Residue replacements in a nanobody designed against a Sphingomonadales DUF1064 domain-containing protein

Target, the DUF1064 domain-containing protein: MNGHIHDSRKEARRCNDLHILQSAGAIIGLRNQPRYDFHIAGRPVRMGNGQCARVTLDFAYFEIPGERAVAEDVKGRSKLADSRDWPLRRAIFKALYPEIELREIR

Starting nanobody (the binder, numbered sequentially): QVQLQESGGGLVQPGGSLRLSCIASGRTGRVYIMGWFRQVPGKERTFVSGINWDDDSTYYVNSVKGRFTISRDRAKNTVYLQMNSLKPEDTAVYYCAAFRFSRPGRYWGQGTQVTVSS

Modelled complex:
């Protein structure tokens, strides 16, 4: 079955909430499905199939005030985040992007 | 690295207008938002306005909505802040800022003084 209906509704509700926050000026630069390709020392980290290792999260934005960069993953699962790989990708993301606060939204 | 250079500040009377410019140079291809902050001596920098480089969405703090307009010229890597109906409370050093989701995540210009007084 395509992702659980509750998961889709939860993502849709969070998207709506974030747009309200942006309209109110509490966040700026809201983007959906941000992709973060992994590079170490300027070089892409390639998987065995040749693709760059990466993580795709659900949302990213900057908070106002404070200008903190935030990335969100609703339910702890972008669709790949429920995979076996999520703990590793999460750890790598945090190591490579220490200025971005990762939030897992339940 | 991204370098930001502001211009256009000055002294104006209340009700007057100024247009600030900020030219971005260097490795600008990953800039996501450009915008303006302002700082009064002894206080923290606060957000004024921003523009999303991908989709042209604009953001304003409530105190400047309807008076300030942010825009950009993509070909020149330049962002503008048109400031109308200026008030003494708008007096500050205005800093251009660029935000990225990669390291380094934020860049600042040197600032340009705006003074609104009789």
């Amino acid at each position: 079955m395509n992702g659980h209906i509750h998961d889709s509704r939860k993502e849709a509700r969070r998207c709506n909430d974030l747009h309200i926050l942006q309209s109110a000026g509490a966040i700026i630069g809201l983007r959906n499905q941000p992709r973060y390709d992994f590079h170490i020392a300027g070089r892409p980290v390639r998987m065995g199939n040749g693709q760059c290792a990466r993580v795709t999260l659900d949302f990213a934005y900057f908070e106002i005030p404070g200008e903190r960069a935030v990335a969100e993953d609703v339910k702890g699962r972008s669709k790949l985040a429920d995979s076996r790989d999520w703990p590793l990708r999460r750890a790598i993301f945090k190591a490579l992007y220490p200025e971005i606060e990762l939030r897992e939204i339940r | 690295q991204v370098q930001l250079q502001e211009s256009g500040g000055g002294l104006v009377q209340p009700g007057g207008s100024l247009r600030l410019s900020c030219i971005a140079s260097g490795r600008t291809g990953r800039v996501y938002i450009m915008g303006w902050f302002r700082q009064v001596p002894g206080k923290e920098r606060t957000f004024v306005s921003g523009i999303n480089w991908d989709d042209d969405s604009t953001y304003y703090v409530n105190s400047v909505k309807g008076r300030f307009t942010i825009s950009r010229d993509r070909a020149k890597n330049t962002v503008y802040l048109q400031m109308n109906s200026l008030k003494p409370e708008d007096t500050a050093v205005y800093y251009c800022a660029a935000f990225r989701f990669s390291r380094p995540g934020r860049y600042w210009g040197q600032g340009t003084q705006v003074t609104v007084s009789s």

All structures here are predicted, and every statement about binding comes from computation on those models rather than from measurement.

1. Y59->L in CDR2, with F99->A, F101->V and G105->R in CDR3, is predicted to diminish binding sharply relative to the starting design. Originally, binder Y59 lies against target Q22, I28 and G29, F99 against target I28, F62 and E67, and F101 against target R31, A60, F62 and I100; G105 has no stable contact. The variant cannot be placed reliably, plausibly because three aromatic rings give way to smaller side chains. The start remains the working design.

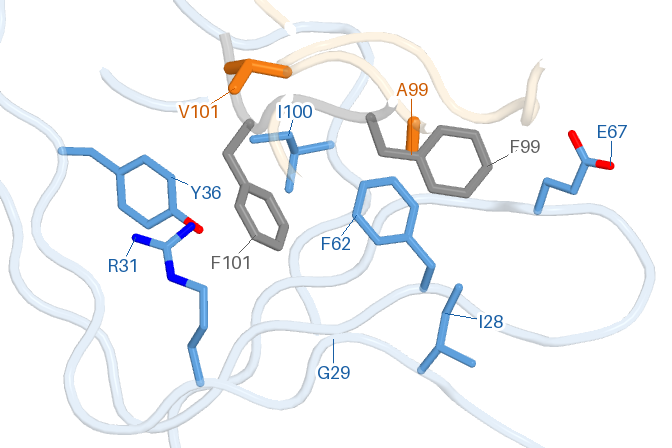
F101->V and F99->A near target I28, R31 and F62, with old side chains in gray, new ones in orange and target residues in blue. These views use one predicted model apiece and draw its polar contacts as dashes; a bond that most other predictions lack is treated as absent in the text.

2. With I33->K in CDR1 and F101->I, the design ranks far lower. Binder I33 normally rests on target I28, G29 and F62. Lysine would bring a charge into this largely nonpolar patch while position 101 loses its ring, though the new binding geometry is too uncertain to confirm either explanation.

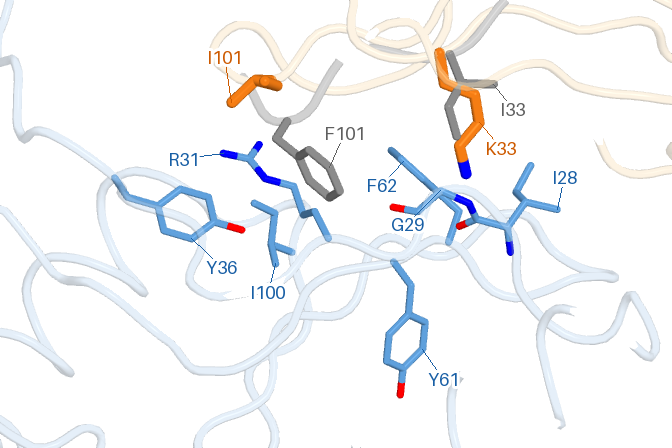
F101->I and I33->K, overlaid on the earlier pose, near target I28, R31 and F62.

3. The CDR3 pair F99->T and R106->Y is predicted to diminish binding greatly, and no dependable pose emerges. Binder R106 only grazes target G66 and E67, whereas F99 covers target I28 and F62, so the small, polar threonine is the likelier cause.

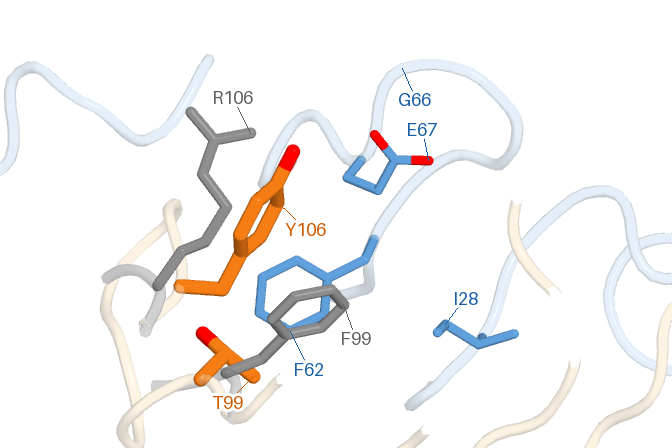
R106->Y and F99->T, overlaid on the earlier pose, near target I28, F62, G66 and E67.

4. Combining Y32->H in CDR1 with Y59->W, F99->I and F101->W gives a design that ranks lower. In the working design, binder Y32 hydrogen-bonds to the backbone of target G29 and lies against G29 and R31. The variant's placement is uncertain even though three of the new residues have rings, suggesting that shape matters as well as aromatic character.

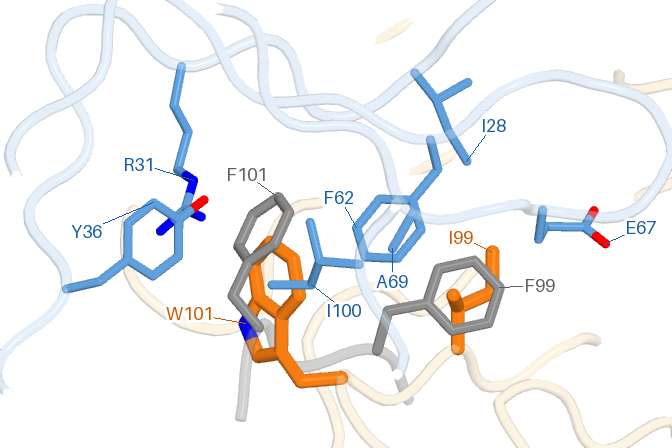
F101->W and F99->I near target I28, R31, Y36 and F62.

5. Y32->R, together with R103->D in CDR3, ranks far lower, again without a trustworthy pose. Binder R103 has no consistent contact to lose, but an arginine at 32 would replace the ring beside target R31 with a like charge, which may be unfavorable.

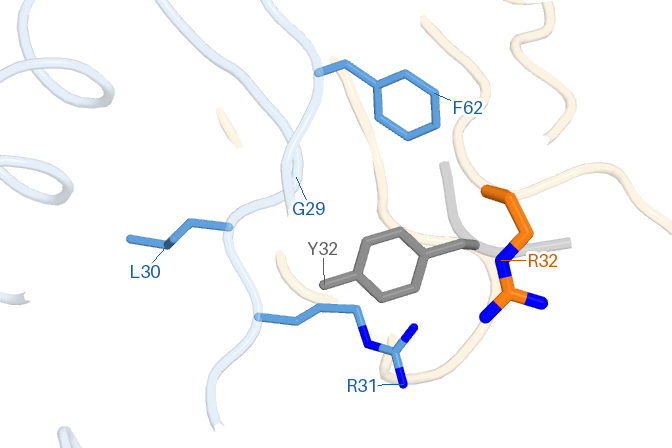
Y32->R near target G29, R31 and F62.

6. Binding is predicted to diminish with F101->V and R103->L. The model cannot position this binder with confidence. Of the two original residues only F101 has steady contacts, and valine is probably too short to span target R31, F62 and I100. The starting nanobody is still the working design.

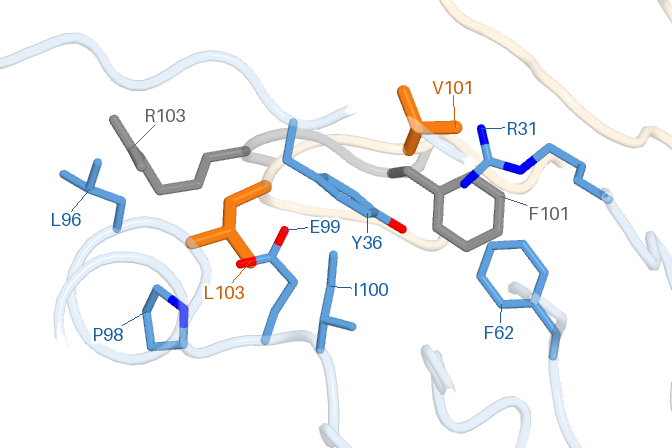
F101->V and R103->L near target R31, F62, L96 and I100.

7. G29->S in CDR1, with S102->Q, P104->G and R106->K in CDR3, is predicted to boost binding. Where binder S102 had no lasting contact, Q102 hydrogen-bonds to the backbone of target R35 and meets target Y36 and Y97. K106 turns a glancing contact with target E67 into a backbone hydrogen bond. G104 skims target F62, A69 and I100, and S29 stays uninvolved. Binder D54 gains a salt bridge to target R31, while F101 leaves target A60 and F62 for P34. Trading proline for glycine may let CDR3 settle differently, but no single replacement can be credited. All four enter the working design.

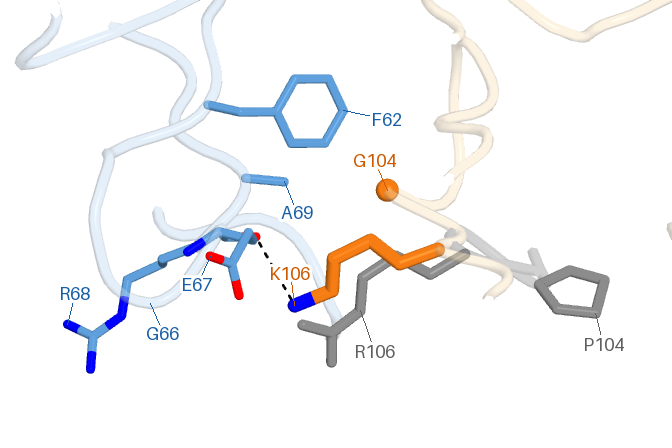
R106->K and P104->G near target F62, E67 and A69.

8. The design carrying F101->G and R103->Y ranks lower and is not kept. Glycine gives up the ring's close contact with target R31 and P34. Binder Y103 still meets target Y97 but lacks the hydrogen bond that R103 makes to the backbone of target L96 in the working design. The D54 salt bridge and the bonds from binder Y59 and Q102 to the target backbone also disappear, suggesting that F101 helps seat the surrounding interface.

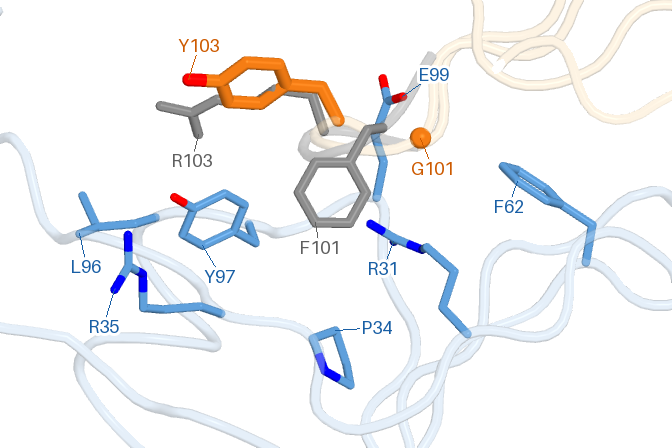
F101->G and R103->Y near target R31, P34, L96 and Y97.

9. F99->L with R103->Y leaves predicted binding about the same. Binder L99 keeps target F62 but loses I28 and E67, Y103 only brushes target Y97 and E99, and Q102 lets go of target R35 and Y36. The contacts do not explain why these losses cost so little, although leucine appears tolerable in this combination. The working design is unchanged.

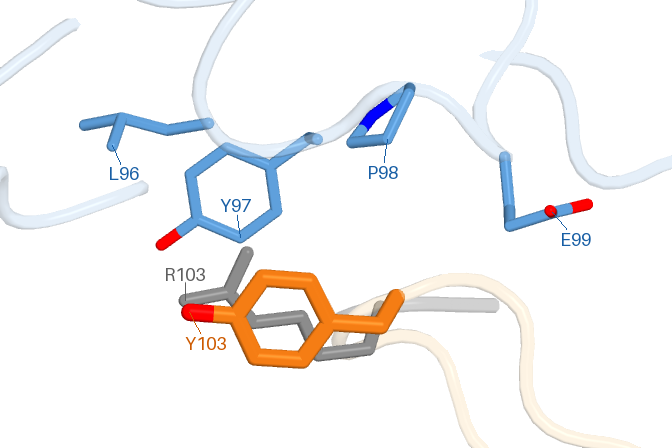
R103->Y near target L96, Y97 and E99.

10. R100->E in CDR3, paired with R103->Y, is predicted to boost binding substantially. Binder residue 100 makes only marginal contact with target F62 before and after. Y103 rests against target Y97 without arginine's bond to L96, and binder Q102 exchanges target R35 and Y36 for a hydrogen bond to Y97. These shifts hardly account for so large a gain. Since R103->Y brings no net improvement in designs 8 and 9, E100 may contribute through loop shape or overall charge, but it is not tested alone. Both replacements are carried forward.

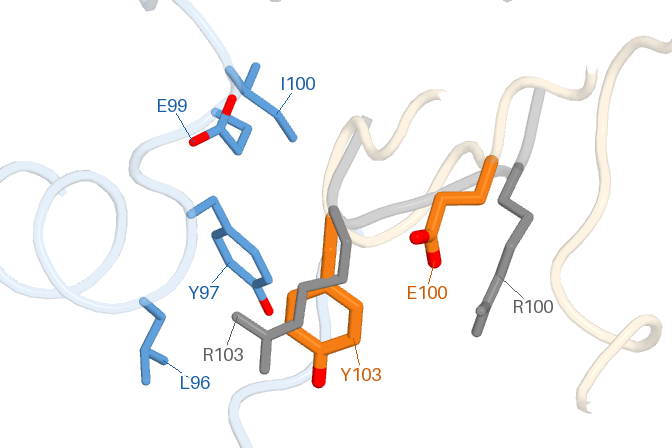
R103->Y and R100->E near target L96, Y97 and E99.

11. D54->Q and Y59->T in CDR2, with E100->V and Y103->K, rank far lower. Binder Q54 loses the salt bridge to target R31. T59 keeps target Q22 but loses I28 and the G29 backbone bond. V100 remains peripheral, and K103 only skims target Y97 and E99. Binder Y32 also loses its G29 bond and F62 contact, and I33 leaves target I28. New contacts from binder F101 and framework W108 apparently cannot offset the looser hold on the target's I28–G29 loop.

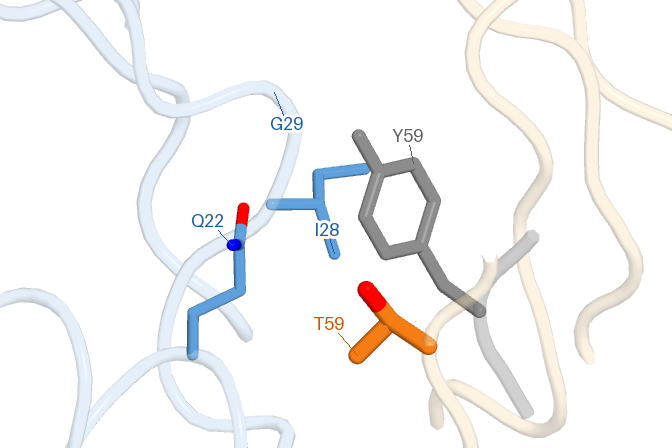
Y59->T near target Q22, I28 and G29.

12. The CDR2 replacements D54->N and S57->T leave the ranking essentially unchanged and are not adopted. Neutral N54 drops the salt bridge to target R31, and binder position 57 has no steady contact either way. The bridge therefore seems dispensable, and its loss is unlikely to explain design 11.

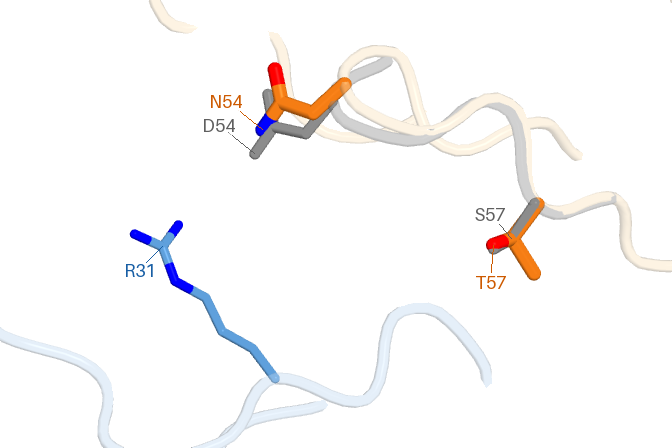
D54->N and S57->T with target R31.

13. Together, Y32->D, I33->M, D54->Y and Y59->H are predicted to diminish binding severely. Binder D32 forms a salt bridge with target R31 but gives up tyrosine's G29 backbone bond and its packing against G29, R31 and F62. M33 retains target I28 but not F62, H59 retains only target Q22, and Y54 loses its hold on R31. Binder W108 picks up target E67. A new charge pair seems a poor substitute for closely fitted rings and backbone bonds.

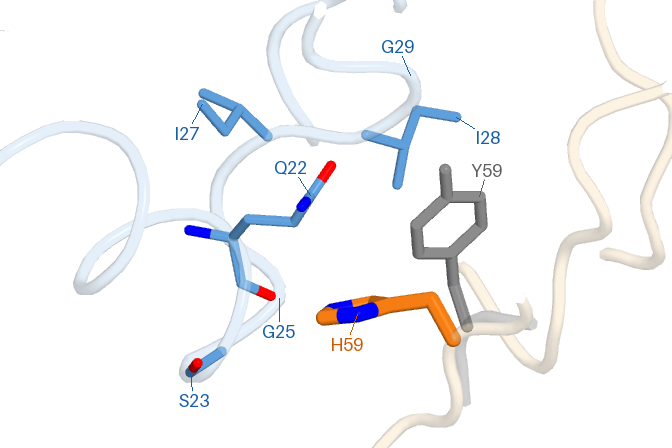
Y59->H near target Q22, I28 and G29.

14. F101->V with Y103->M ranks much lower. Binder M103 still reaches target Y97, but V101 keeps only R31 of the target trio R31, P34 and Y36. Binder Y32 and I33 both lose target F62, and Y59 loses its G29 bond, although W108 gains target E67. As in design 8, the disruption spreads, consistent with F101 acting as an anchor.

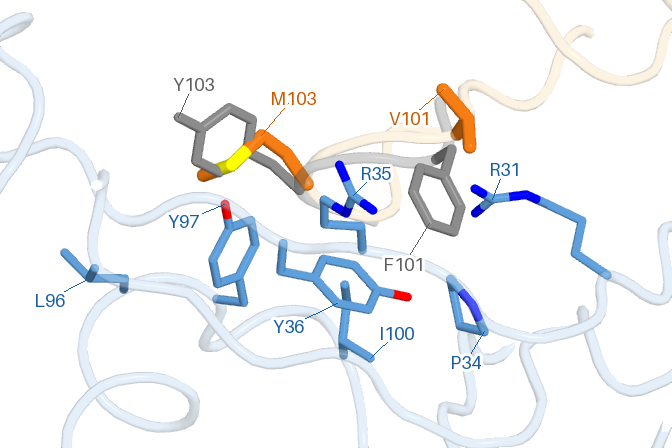
F101->V and Y103->M near target R31, P34, Y36 and Y97.

15. A large drop in predicted binding follows Y32->Q and the CDR3 replacement G104->Y. Binder Q32 preserves the bond to the target G29 backbone but not the ring's packing against G29, R31 and F62. G104 lightly touches target A69, E99 and I100, whereas Y104 only grazes Y97. Binder F101 loses target P34 and Y36, and Y103 loses Y97, so the added bulk may displace CDR3. Either replacement could be responsible.

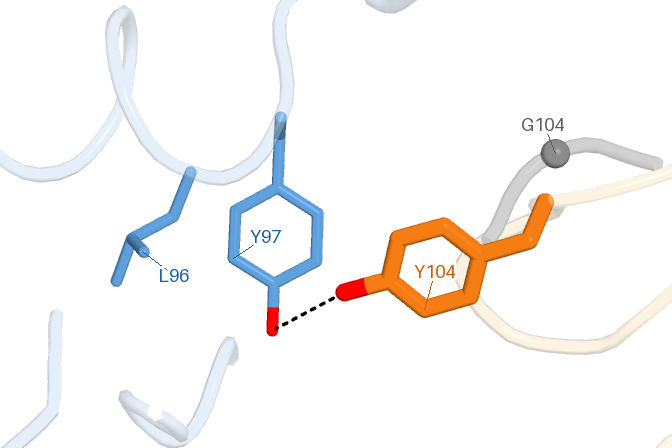
G104->Y near target L96 and Y97, with the earlier binder overlaid on the new pose.

16. R30->I in CDR1 and G105->R are predicted to boost binding. Binder position 30 has no stable target contact before or after, while R105 forms a salt bridge with target E99 that glycine cannot make. This bridge is the likelier source of the gain, although the pair is not separated. G105->R also appears in design 1, where the loss of three rings may mask any benefit. Both replacements join the working design.

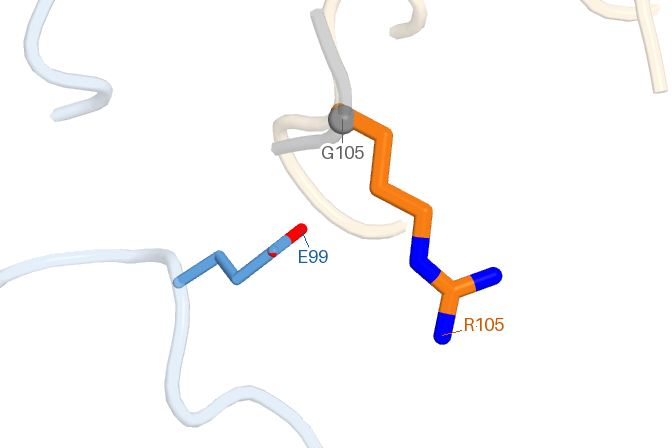
G105->R with target E99.

Design 16 is the best overall, ranking far higher than the start with a confidently modelled interface. It carries G29->S, R30->I, R100->E, S102->Q, R103->Y, P104->G, G105->R and R106->K.

Final nanobody: QVQLQESGGGLVQPGGSLRLSCIASGRTSIVYIMGWFRQVPGKERTFVSGINWDDDSTYYVNSVKGRFTISRDRAKNTVYLQMNSLKPEDTAVYYCAAFEFQYGRKYWGQGTQVTVSS

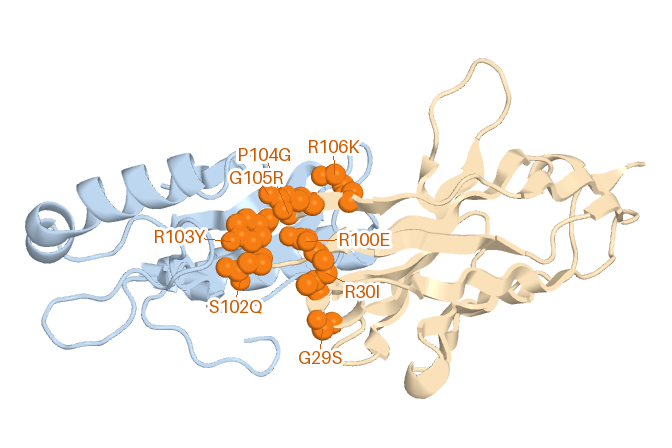
The final complex, with the target in pale blue, the binder in pale orange and side chains that differ from the start as orange spheres.

The predictions favor an aromatic and nonpolar core over target I28, G29, R31 and F62. Binder Y32 and Y59 each supply packing and a hydrogen bond to the target G29 backbone. Binder I33 and F99 cover target I28 and F62, and F101 lies against target R31, P34 and Y36. Framework F47 adds target I28 and I64, and framework F37 meets target E67. Every design that alters binder position 32, 33, 59 or 101 ranks lower, though always with other replacements present. Position 99 tolerates leucine in one combination.

Around that core, the models favor a CDR3 with glutamine at 102 and tyrosine at 103 against target Y97, arginine at 105 paired with target E99, and lysine at 106 bonded to the target E67 backbone. Glutamate at 100 and glycine at 104 accompany the gains despite little direct contact. The predictions argue against shrinking the core rings, putting charges at binder positions 32 or 33, or sacrificing packing for a salt bridge to target R31, and more tentatively against bulk at position 104.